# Minibinder mutations at an arginine-rich site of an NlpC/P60 protein

Arginine dominates this site on an NlpC/P60 domain-containing protein from Alphaproteobacteria, appearing in helix, strand and loop alongside several acidic residues. The binder is a helical minibinder of 88 residues. All structures and effects on binding here are computed predictions, not measurements.

Target sequence: MMGRSNIEAALSGFVGIPYADLGRSRDGADCYGLLCLVYAEIAGVTLASGLEAYPTAEDRAAVDAVIHGGLARGPWHPVIGAVQPLDAALFRRGRHASHVGVILSAGRMLHIGDTASVIERYDAPVWRDRLLGIHRHEALMRPAGG

Starting binder: QKLLPGLRELFEFMRKKGIRSKAYYDALEYIAETGKATDEDFARMAKIVEKAKSPLRAINALYDFASKYLPLEEVDKAYDEALEEYRR

Folding the sequences together gives this model.
């Protein structure tokens, strides 16, 4: 596993990916697709694609079922203490838990909104007020080399 | 007395999509009256709403736009009303 500064640098390389509904590549991704892409390329972890469960990211209730339900179970675990790079931040839009971002460091996330992926502060009011929780994949909990 | 051209166009396409939630119209008027967004922003939104493949796409786009400028409670109210209307 790369060190924290190396992971942050690698995450910065994902800035500028255009938004695409149901997208799962550097040519276009939706918010969950960006999480999948990052985990595959940086962590070497293949997340469930979610493509069979929501017909469009516009169905925010269906996205909620995939993201919120998926993040509530193993291999994901709630983060109670300090965040670390690659943790997943979960946000609501209206009453649906339908947006996710990838933590770079305390206060900063990589995510994709309506245009292209960017780094933003998740502790800014617009995101802080929508934050539902932060989750860590169990692959990030294992000792290096073990 | 007079609506900005972009806002007028946006309202026209919202009505054509069946979006009648008063809270959405009130929120957009407030954003315009307080200068929080430009008429070019409203004209862009009008094109997005016109080209939306479904009323749901338009409702979501309006939510994302308004949420940049207004308190969460007000935008969530408008969103809930529009979704209830859509699902009837």

Binder helices 4 and 5 form the starting interface. Each candidate is built from, and compared with, the best design so far, called the incumbent. Mutations always refer to the binder.

## p.Asp80Trp

In simulations of the complex, p.Asp80Trp is predicted to bind far less favorably than the incumbent. Binder Asp80, in helix 5, forms a salt bridge with target Arg95, whereas the tryptophan candidate has no reliable pose. Replacing a charge partner with a bulky, neutral ring probably explains the loss.

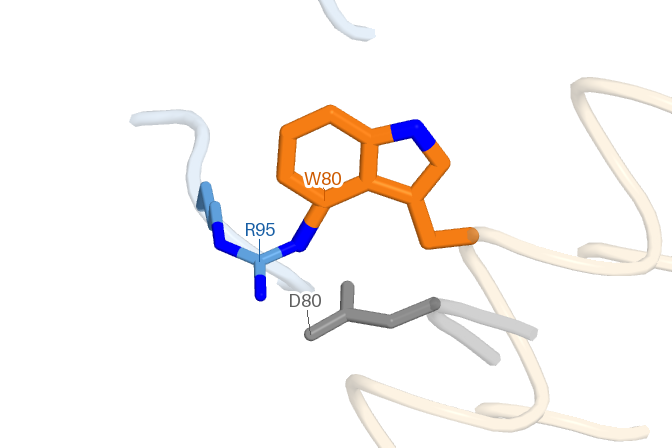
The p.Asp80Trp mutation near target Arg95, with the old side chain gray, the new one orange and target residues blue. The close-ups each come from a single predicted structure, whose polar contacts are dashed; the text follows the consensus of the predictions, so the two can differ.

## p.Asp26Arg

The predicted binding of p.Asp26Arg is judged about equivalent to the incumbent's. Neither side chain at this helix 2 position keeps contact with the target, which plausibly makes the charge reversal harmless. It is not retained.

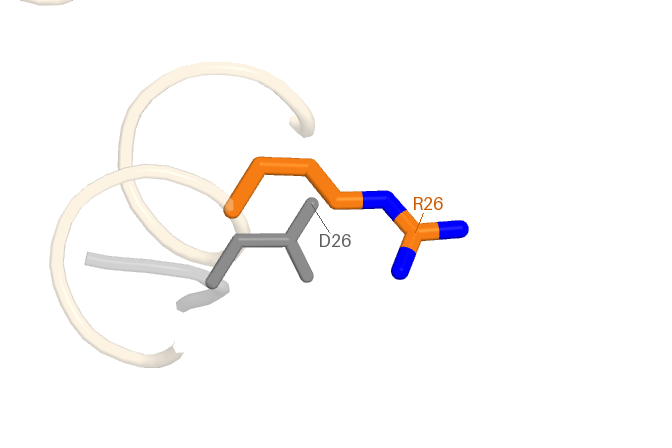
The p.Asp26Arg mutation, with no target residue close enough to draw.

## p.Ser67Asp

What p.Ser67Asp does is boost predicted binding. Binder Ser67, in helix 4, only grazes target Val126 and Arg130, while aspartate forms salt bridges with target Arg92 and Arg130, the likely source of the gain. The pose shifts, moving binder Tyr63's hydrogen bond from the backbone of target Gly94 to that of Arg95. This candidate becomes the incumbent.

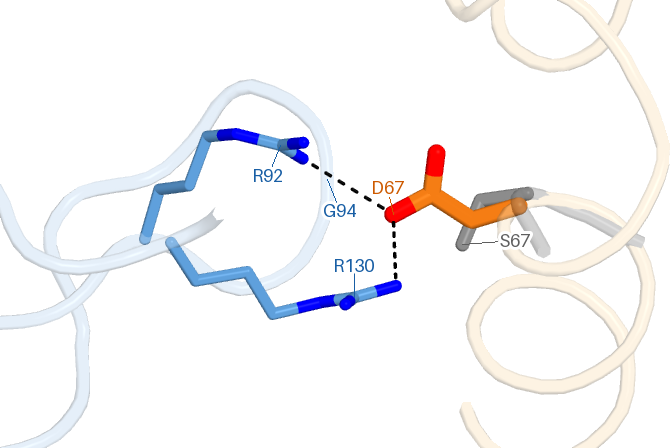
The p.Ser67Asp mutation near target Arg92, Gly94 and Arg130, with the old binder laid onto the new pose.

## p.Tyr24Phe/p.Ser54Arg/p.Asp67Val

For modelled binding, p.Tyr24Phe/p.Ser54Arg/p.Asp67Val is beneficial. Binder Val67 gives up the aspartate's salt bridges to rest against target Val126 and Arg130, and a shift in pose returns binder Tyr63 to target Arg93 and Gly94. Binder positions 24 (helix 2) and 54 (a loop) make no lasting contact before or after. Valine may suit this small nonpolar patch, but its contribution is not isolated. All three mutations carry forward.

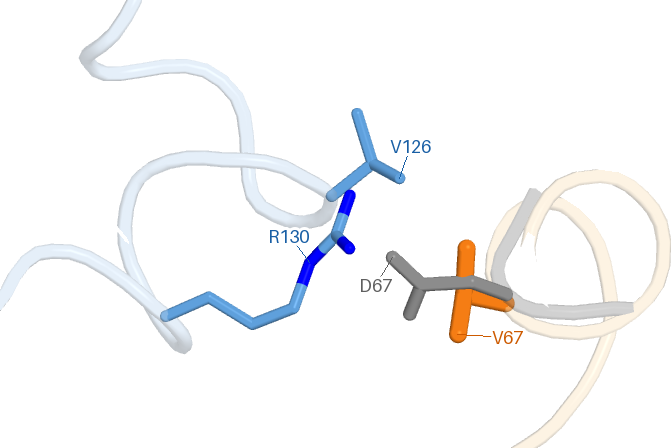
The p.Asp67Val mutation near target Val126 and Arg130, with the old binder laid onto the new pose.

## p.Leu56Asn/p.Asn60Gln/p.Tyr63Thr

With p.Leu56Asn/p.Asn60Gln/p.Tyr63Thr, predicted binding deteriorates sharply. In helix 4, binder Asn56 adds a hydrogen bond to target Glu58, but Gln60 loses the old asparagine's bonds to that residue and lies against target Arg93. Binder Thr63 merely brushes target Arg130, giving up the tyrosine's hold on Arg93 and Gly94. The pose shifts, and the lost aromatic ring is one plausible cause among several.

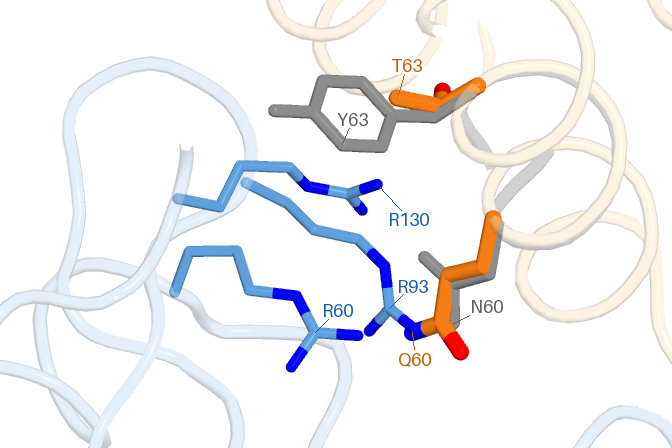
The p.Asn60Gln/p.Tyr63Thr mutations near target Arg60, Arg93 and Arg130, with the old binder laid onto the new pose.

## p.Leu56Glu/p.Arg57Thr/p.Lys68Ala

Under p.Leu56Glu/p.Arg57Thr/p.Lys68Ala, computed affinity moves downward. Binder Leu56 lies against target Glu58, whereas glutamate puts a negative charge near target Asp59. Binder Thr57 still touches target Glu58, and Ala68 loses the lysine's faint contact with target Val126. Repulsion from this acidic loop is a reasonable, though unisolated, explanation.

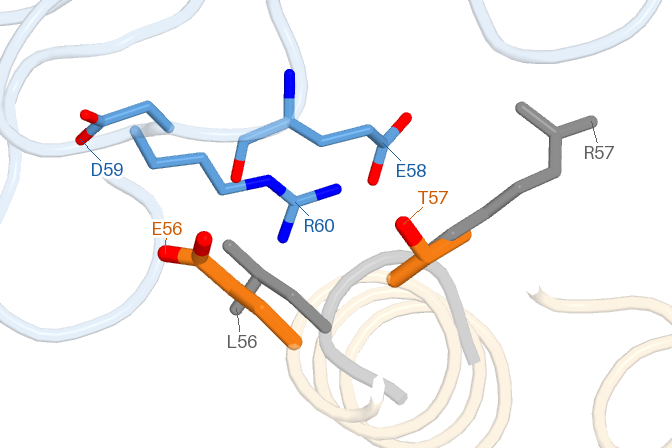
The p.Leu56Glu/p.Arg57Thr mutations near target Glu58, Asp59 and Arg60.

## p.Leu72Ala

In simulations, p.Leu72Ala is predicted to bind about as favorably as the incumbent. Binder Leu72, in helix 5, sits against target Asp129 and Arg130. Alanine keeps only the Arg130 contact, while binder Asp80 settles against target Arg95. Leucine's full bulk seems dispensable, though the incumbent stays.

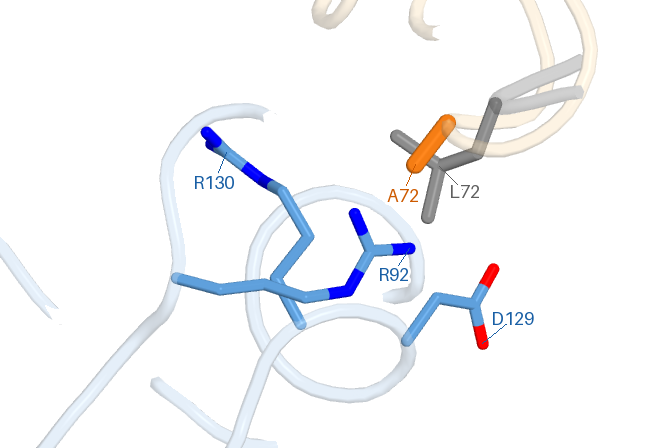
The p.Leu72Ala mutation near target Arg92, Asp129 and Arg130.

## p.Lys68Leu/p.Asp76Glu

The predicted binding of p.Lys68Leu/p.Asp76Glu is judged much worse. In the incumbent, binder Lys68 skims target Val126, and Asp76 in helix 5 pairs with target Arg92. The candidate cannot be placed with confidence. Glutamate keeps the charge, so its extra length may be at fault, but the leucine could be too.

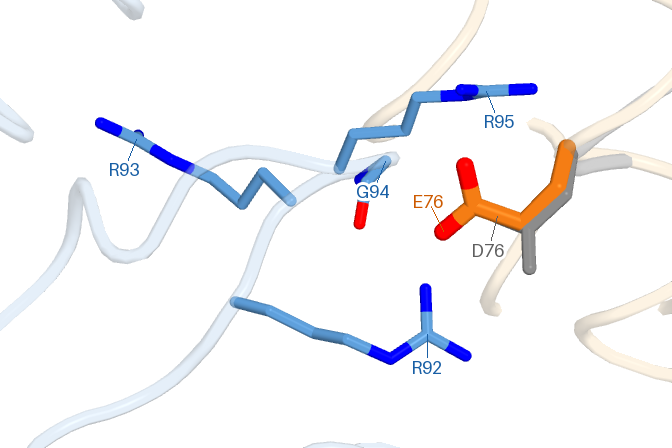
The p.Asp76Glu mutation near target Arg92, Gly94 and Arg95, with the candidate laid onto the earlier pose.

## p.Leu56Lys/p.Val67Asp/p.Tyr79Glu

What p.Leu56Lys/p.Val67Asp/p.Tyr79Glu does is greatly reduce predicted binding, leaving no dependable pose. Besides replacing the binder's nonpolar contacts at 56 and 67 with charges, it removes Tyr79 from helix 5, where that residue covers target Gly94 and hydrogen-bonds to target Arg60. Aspartate at 67 helped earlier, so suspicion leans toward the other mutations or the combination.

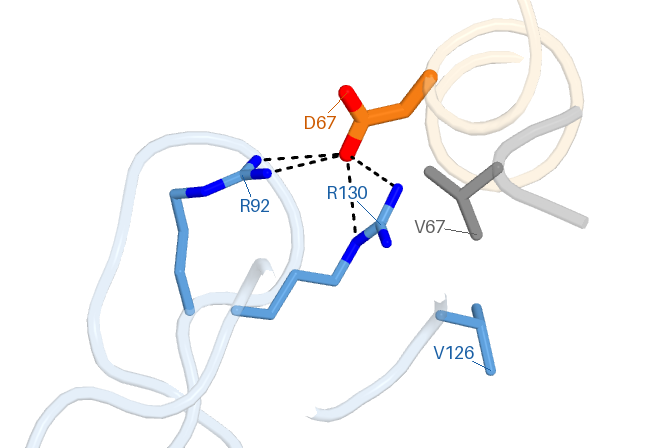
The p.Val67Asp mutation near target Arg92, Val126 and Arg130.

## p.Asp64Glu

For modelled binding, p.Asp64Glu is detrimental. Binder Asp64, in helix 4, pairs with target Arg60. The longer glutamate instead lies along target Arg93 and pairs with Arg130. Since the charge is unchanged, reach and geometry probably matter here.

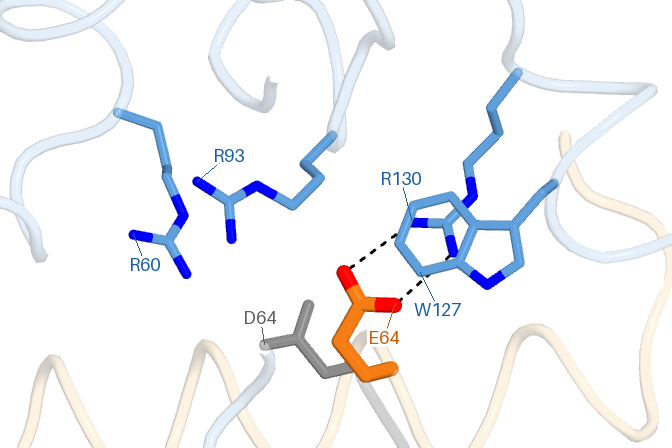
The p.Asp64Glu mutation near target Arg60, Arg93 and Arg130.

## p.Leu56Thr/p.Asp76Asn

With p.Leu56Thr/p.Asp76Asn, predicted binding deteriorates severely, and no convincing pose emerges. Threonine shortens the binder side chain facing target Glu58, and asparagine removes the charge that pairs with target Arg92. Position 76 may need both aspartate's length and its charge, although neither replacement there is tested alone.

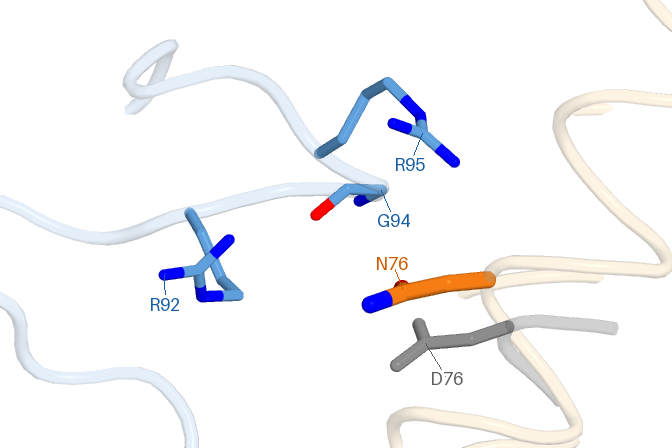
The p.Asp76Asn mutation near target Arg92, Gly94 and Arg95.

## p.Leu72Gln

Under p.Leu72Gln, computed affinity falls steeply. The glutamine leaves leucine's place against target Asp129 and Arg130 and only grazes target Arg92 and Arg95. As the pose shifts, binder Tyr63 loses target Arg93 and Gly94. Because alanine is tolerated, the trouble is probably the polar amide rather than lost bulk.

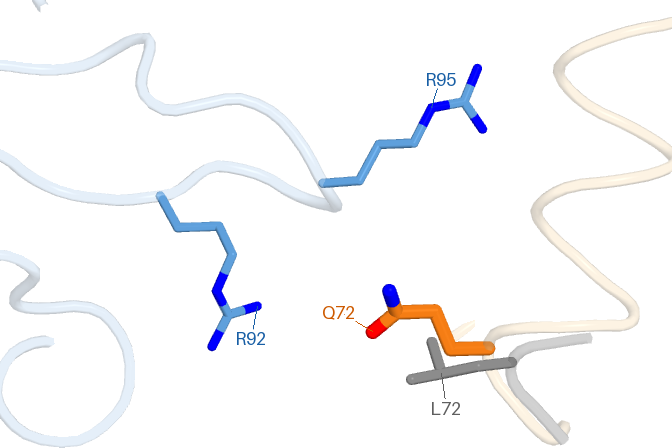
The p.Leu72Gln mutation near target Arg92 and Arg95, with the old binder laid onto the new pose.

## p.Arg8Gln/p.Asn60Asp

In simulations, p.Arg8Gln/p.Asn60Asp is predicted to bind more favorably than the incumbent. Binder Asp60 trades the asparagine's hydrogen bonds to target Glu58 for salt bridges with target Arg60 and Arg93. The pose shifts and brings in binder helix 3, with Arg44 pairing with target Asp114 and Ile48 resting on target Asp114 and Thr115.

Binder position 8, in helix 1, stays clear of the target. An acid between arginines is therefore the likelier cause, though it is not tested separately. Both mutations carry forward.

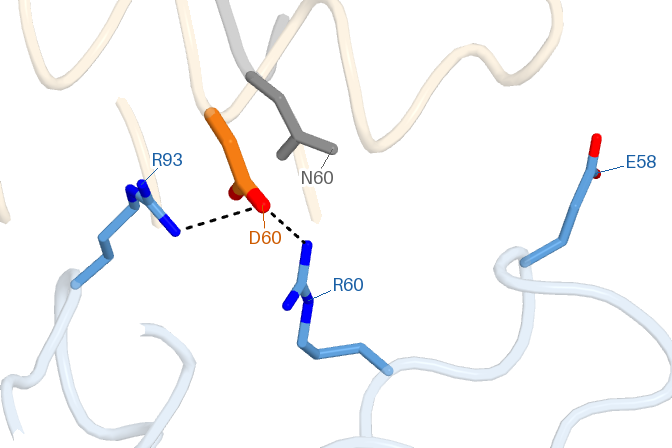
The p.Asn60Asp mutation near target Glu58, Arg60 and Arg93.

## p.Arg54Leu/p.Leu56Glu

The predicted binding of p.Arg54Leu/p.Leu56Glu is judged far worse. In the current incumbent, binder Arg54 forms a salt bridge with target Asp21, and Leu56 lies against target Glu58 and Arg60. The candidate has no trustworthy pose, perhaps because it both removes a favorable charge and places an acid by the acidic loop.

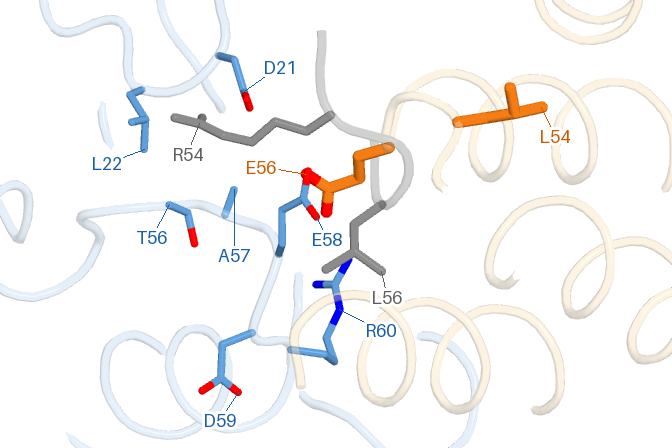
The p.Arg54Leu/p.Leu56Glu mutations near target Asp21, Glu58, Asp59 and Arg60, with the candidate laid onto the earlier pose.

## p.Ile48Glu/p.Arg54Lys

What p.Ile48Glu/p.Arg54Lys does is cut predicted binding heavily. Binder Glu48 loses isoleucine's contact with target Asp114 and Thr115, and Lys54 pairs with target Glu58 instead of Asp21. In the shifted pose, binder Arg44 loses target Asp114, and binder Arg57 approaches the like charges of target Arg60 and Arg93. Repulsion between the new glutamate and target Asp114 may contribute.

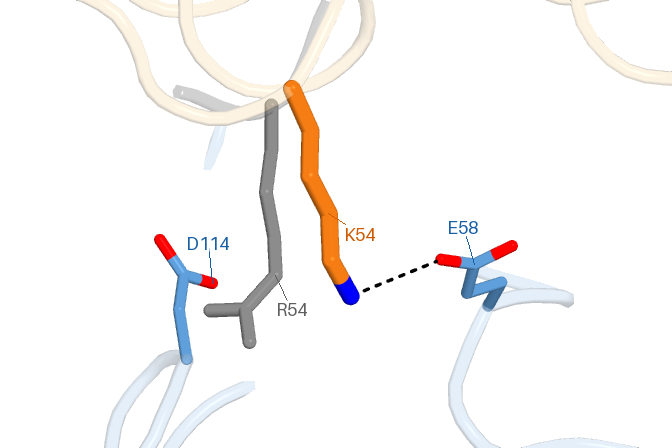
The p.Arg54Lys mutation near target Glu58 and Asp114, with the old binder laid onto the new pose.

## p.Arg57Ser/p.Asp60Arg/p.Val67Asp

For modelled binding, p.Arg57Ser/p.Asp60Arg/p.Val67Asp is strongly detrimental, and the pose becomes uncertain. It removes binder Arg57, which lies on target Tyr19 and hydrogen-bonds to the target Asp114 backbone, as well as Val67's contact with target Val126. It also puts a positive charge where binder Asp60 meets target Arg60 and Arg93, a likely source of repulsion, although the effects cannot be separated.

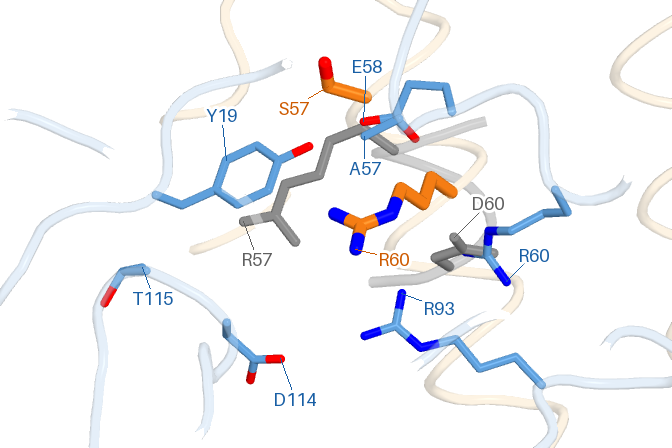
The p.Arg57Ser/p.Asp60Arg mutations near target Tyr19, Arg60, Arg93 and Asp114.

## p.Tyr63Arg

With p.Tyr63Arg, predicted binding deteriorates greatly. Binder Tyr63 lies against target Arg93 and Arg130 and hydrogen-bonds to the target Gly94 backbone, while the arginine candidate finds no reliable placement. An aromatic ring can pack against arginines, whereas another positive charge probably repels them.

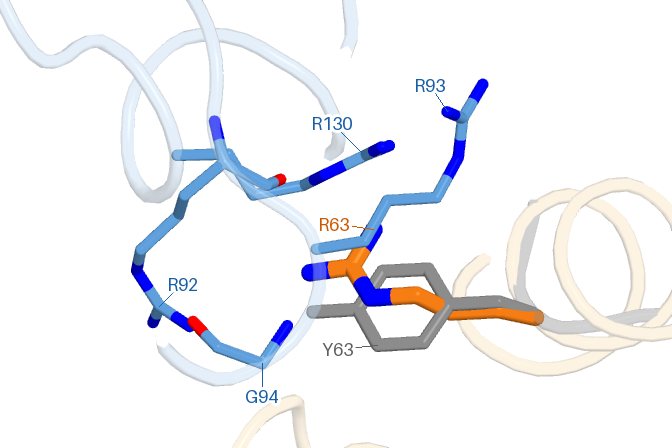
The p.Tyr63Arg mutation near target Arg93, Gly94 and Arg130, with the candidate laid onto the earlier pose.

## p.Arg44Tyr

Under p.Arg44Tyr, computed affinity drops a long way. Tyrosine cannot replace binder Arg44's salt bridge to target Asp114 and makes no lasting contact. The pose shifts, pulling binder Ile48 off target Asp114 and Thr115, which suggests that the bridge holds helix 3 in place.

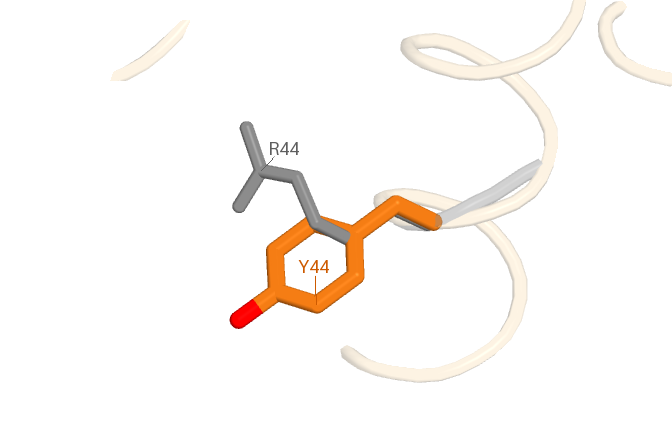
The p.Arg44Tyr mutation, with the old binder laid onto the new pose and no target residue close enough to draw.

## What the target wants

The best design is p.Arg8Gln/p.Tyr24Phe/p.Ser54Arg/p.Asn60Asp/p.Ser67Val relative to the start. It is predicted to bind far better, with a confidently modelled interface.

Final binder: QKLLPGLQELFEFMRKKGIRSKAFYDALEYIAETGKATDEDFARMAKIVEKAKRPLRAIDALYDFAVKYLPLEEVDKAYDEALEEYRR

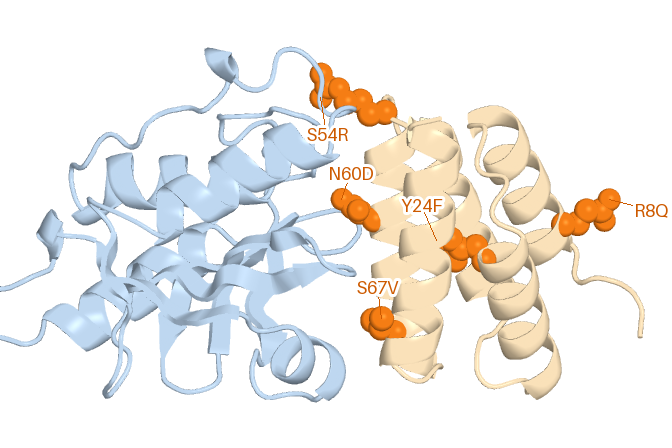
The final complex, with the target pale blue, the binder pale orange and side chains that differ from the start as orange spheres.

The predictions favor short acids facing the target's arginines: binder Asp60 with Arg60 and Arg93, Asp64 now with Arg93 and Arg130, Asp76 with Arg92, and Asp80 with Arg95. Toward the target's acids they favor arginine, with binder Arg44 and Arg57 at Asp114 and Arg54 at Asp21.

Among these charges, the models favor binder Tyr63 and Tyr79 by target Arg93 and Gly94, and nonpolar side chains at binder positions 48, 56, 67 and 72, where even alanine serves at 72. Support for positions 48, 54, 56, 57, 60, 67, 76 and 79 rests on combined mutations and is less certain.

The predictions disfavor arginine at binder 63, glutamine at 72, glutamate at 64, and aromatic replacements for the charges at 44 and 80. Acids at binder 48 or 56 and a positive charge at 60 also look best avoided, since each would face like charges on the target.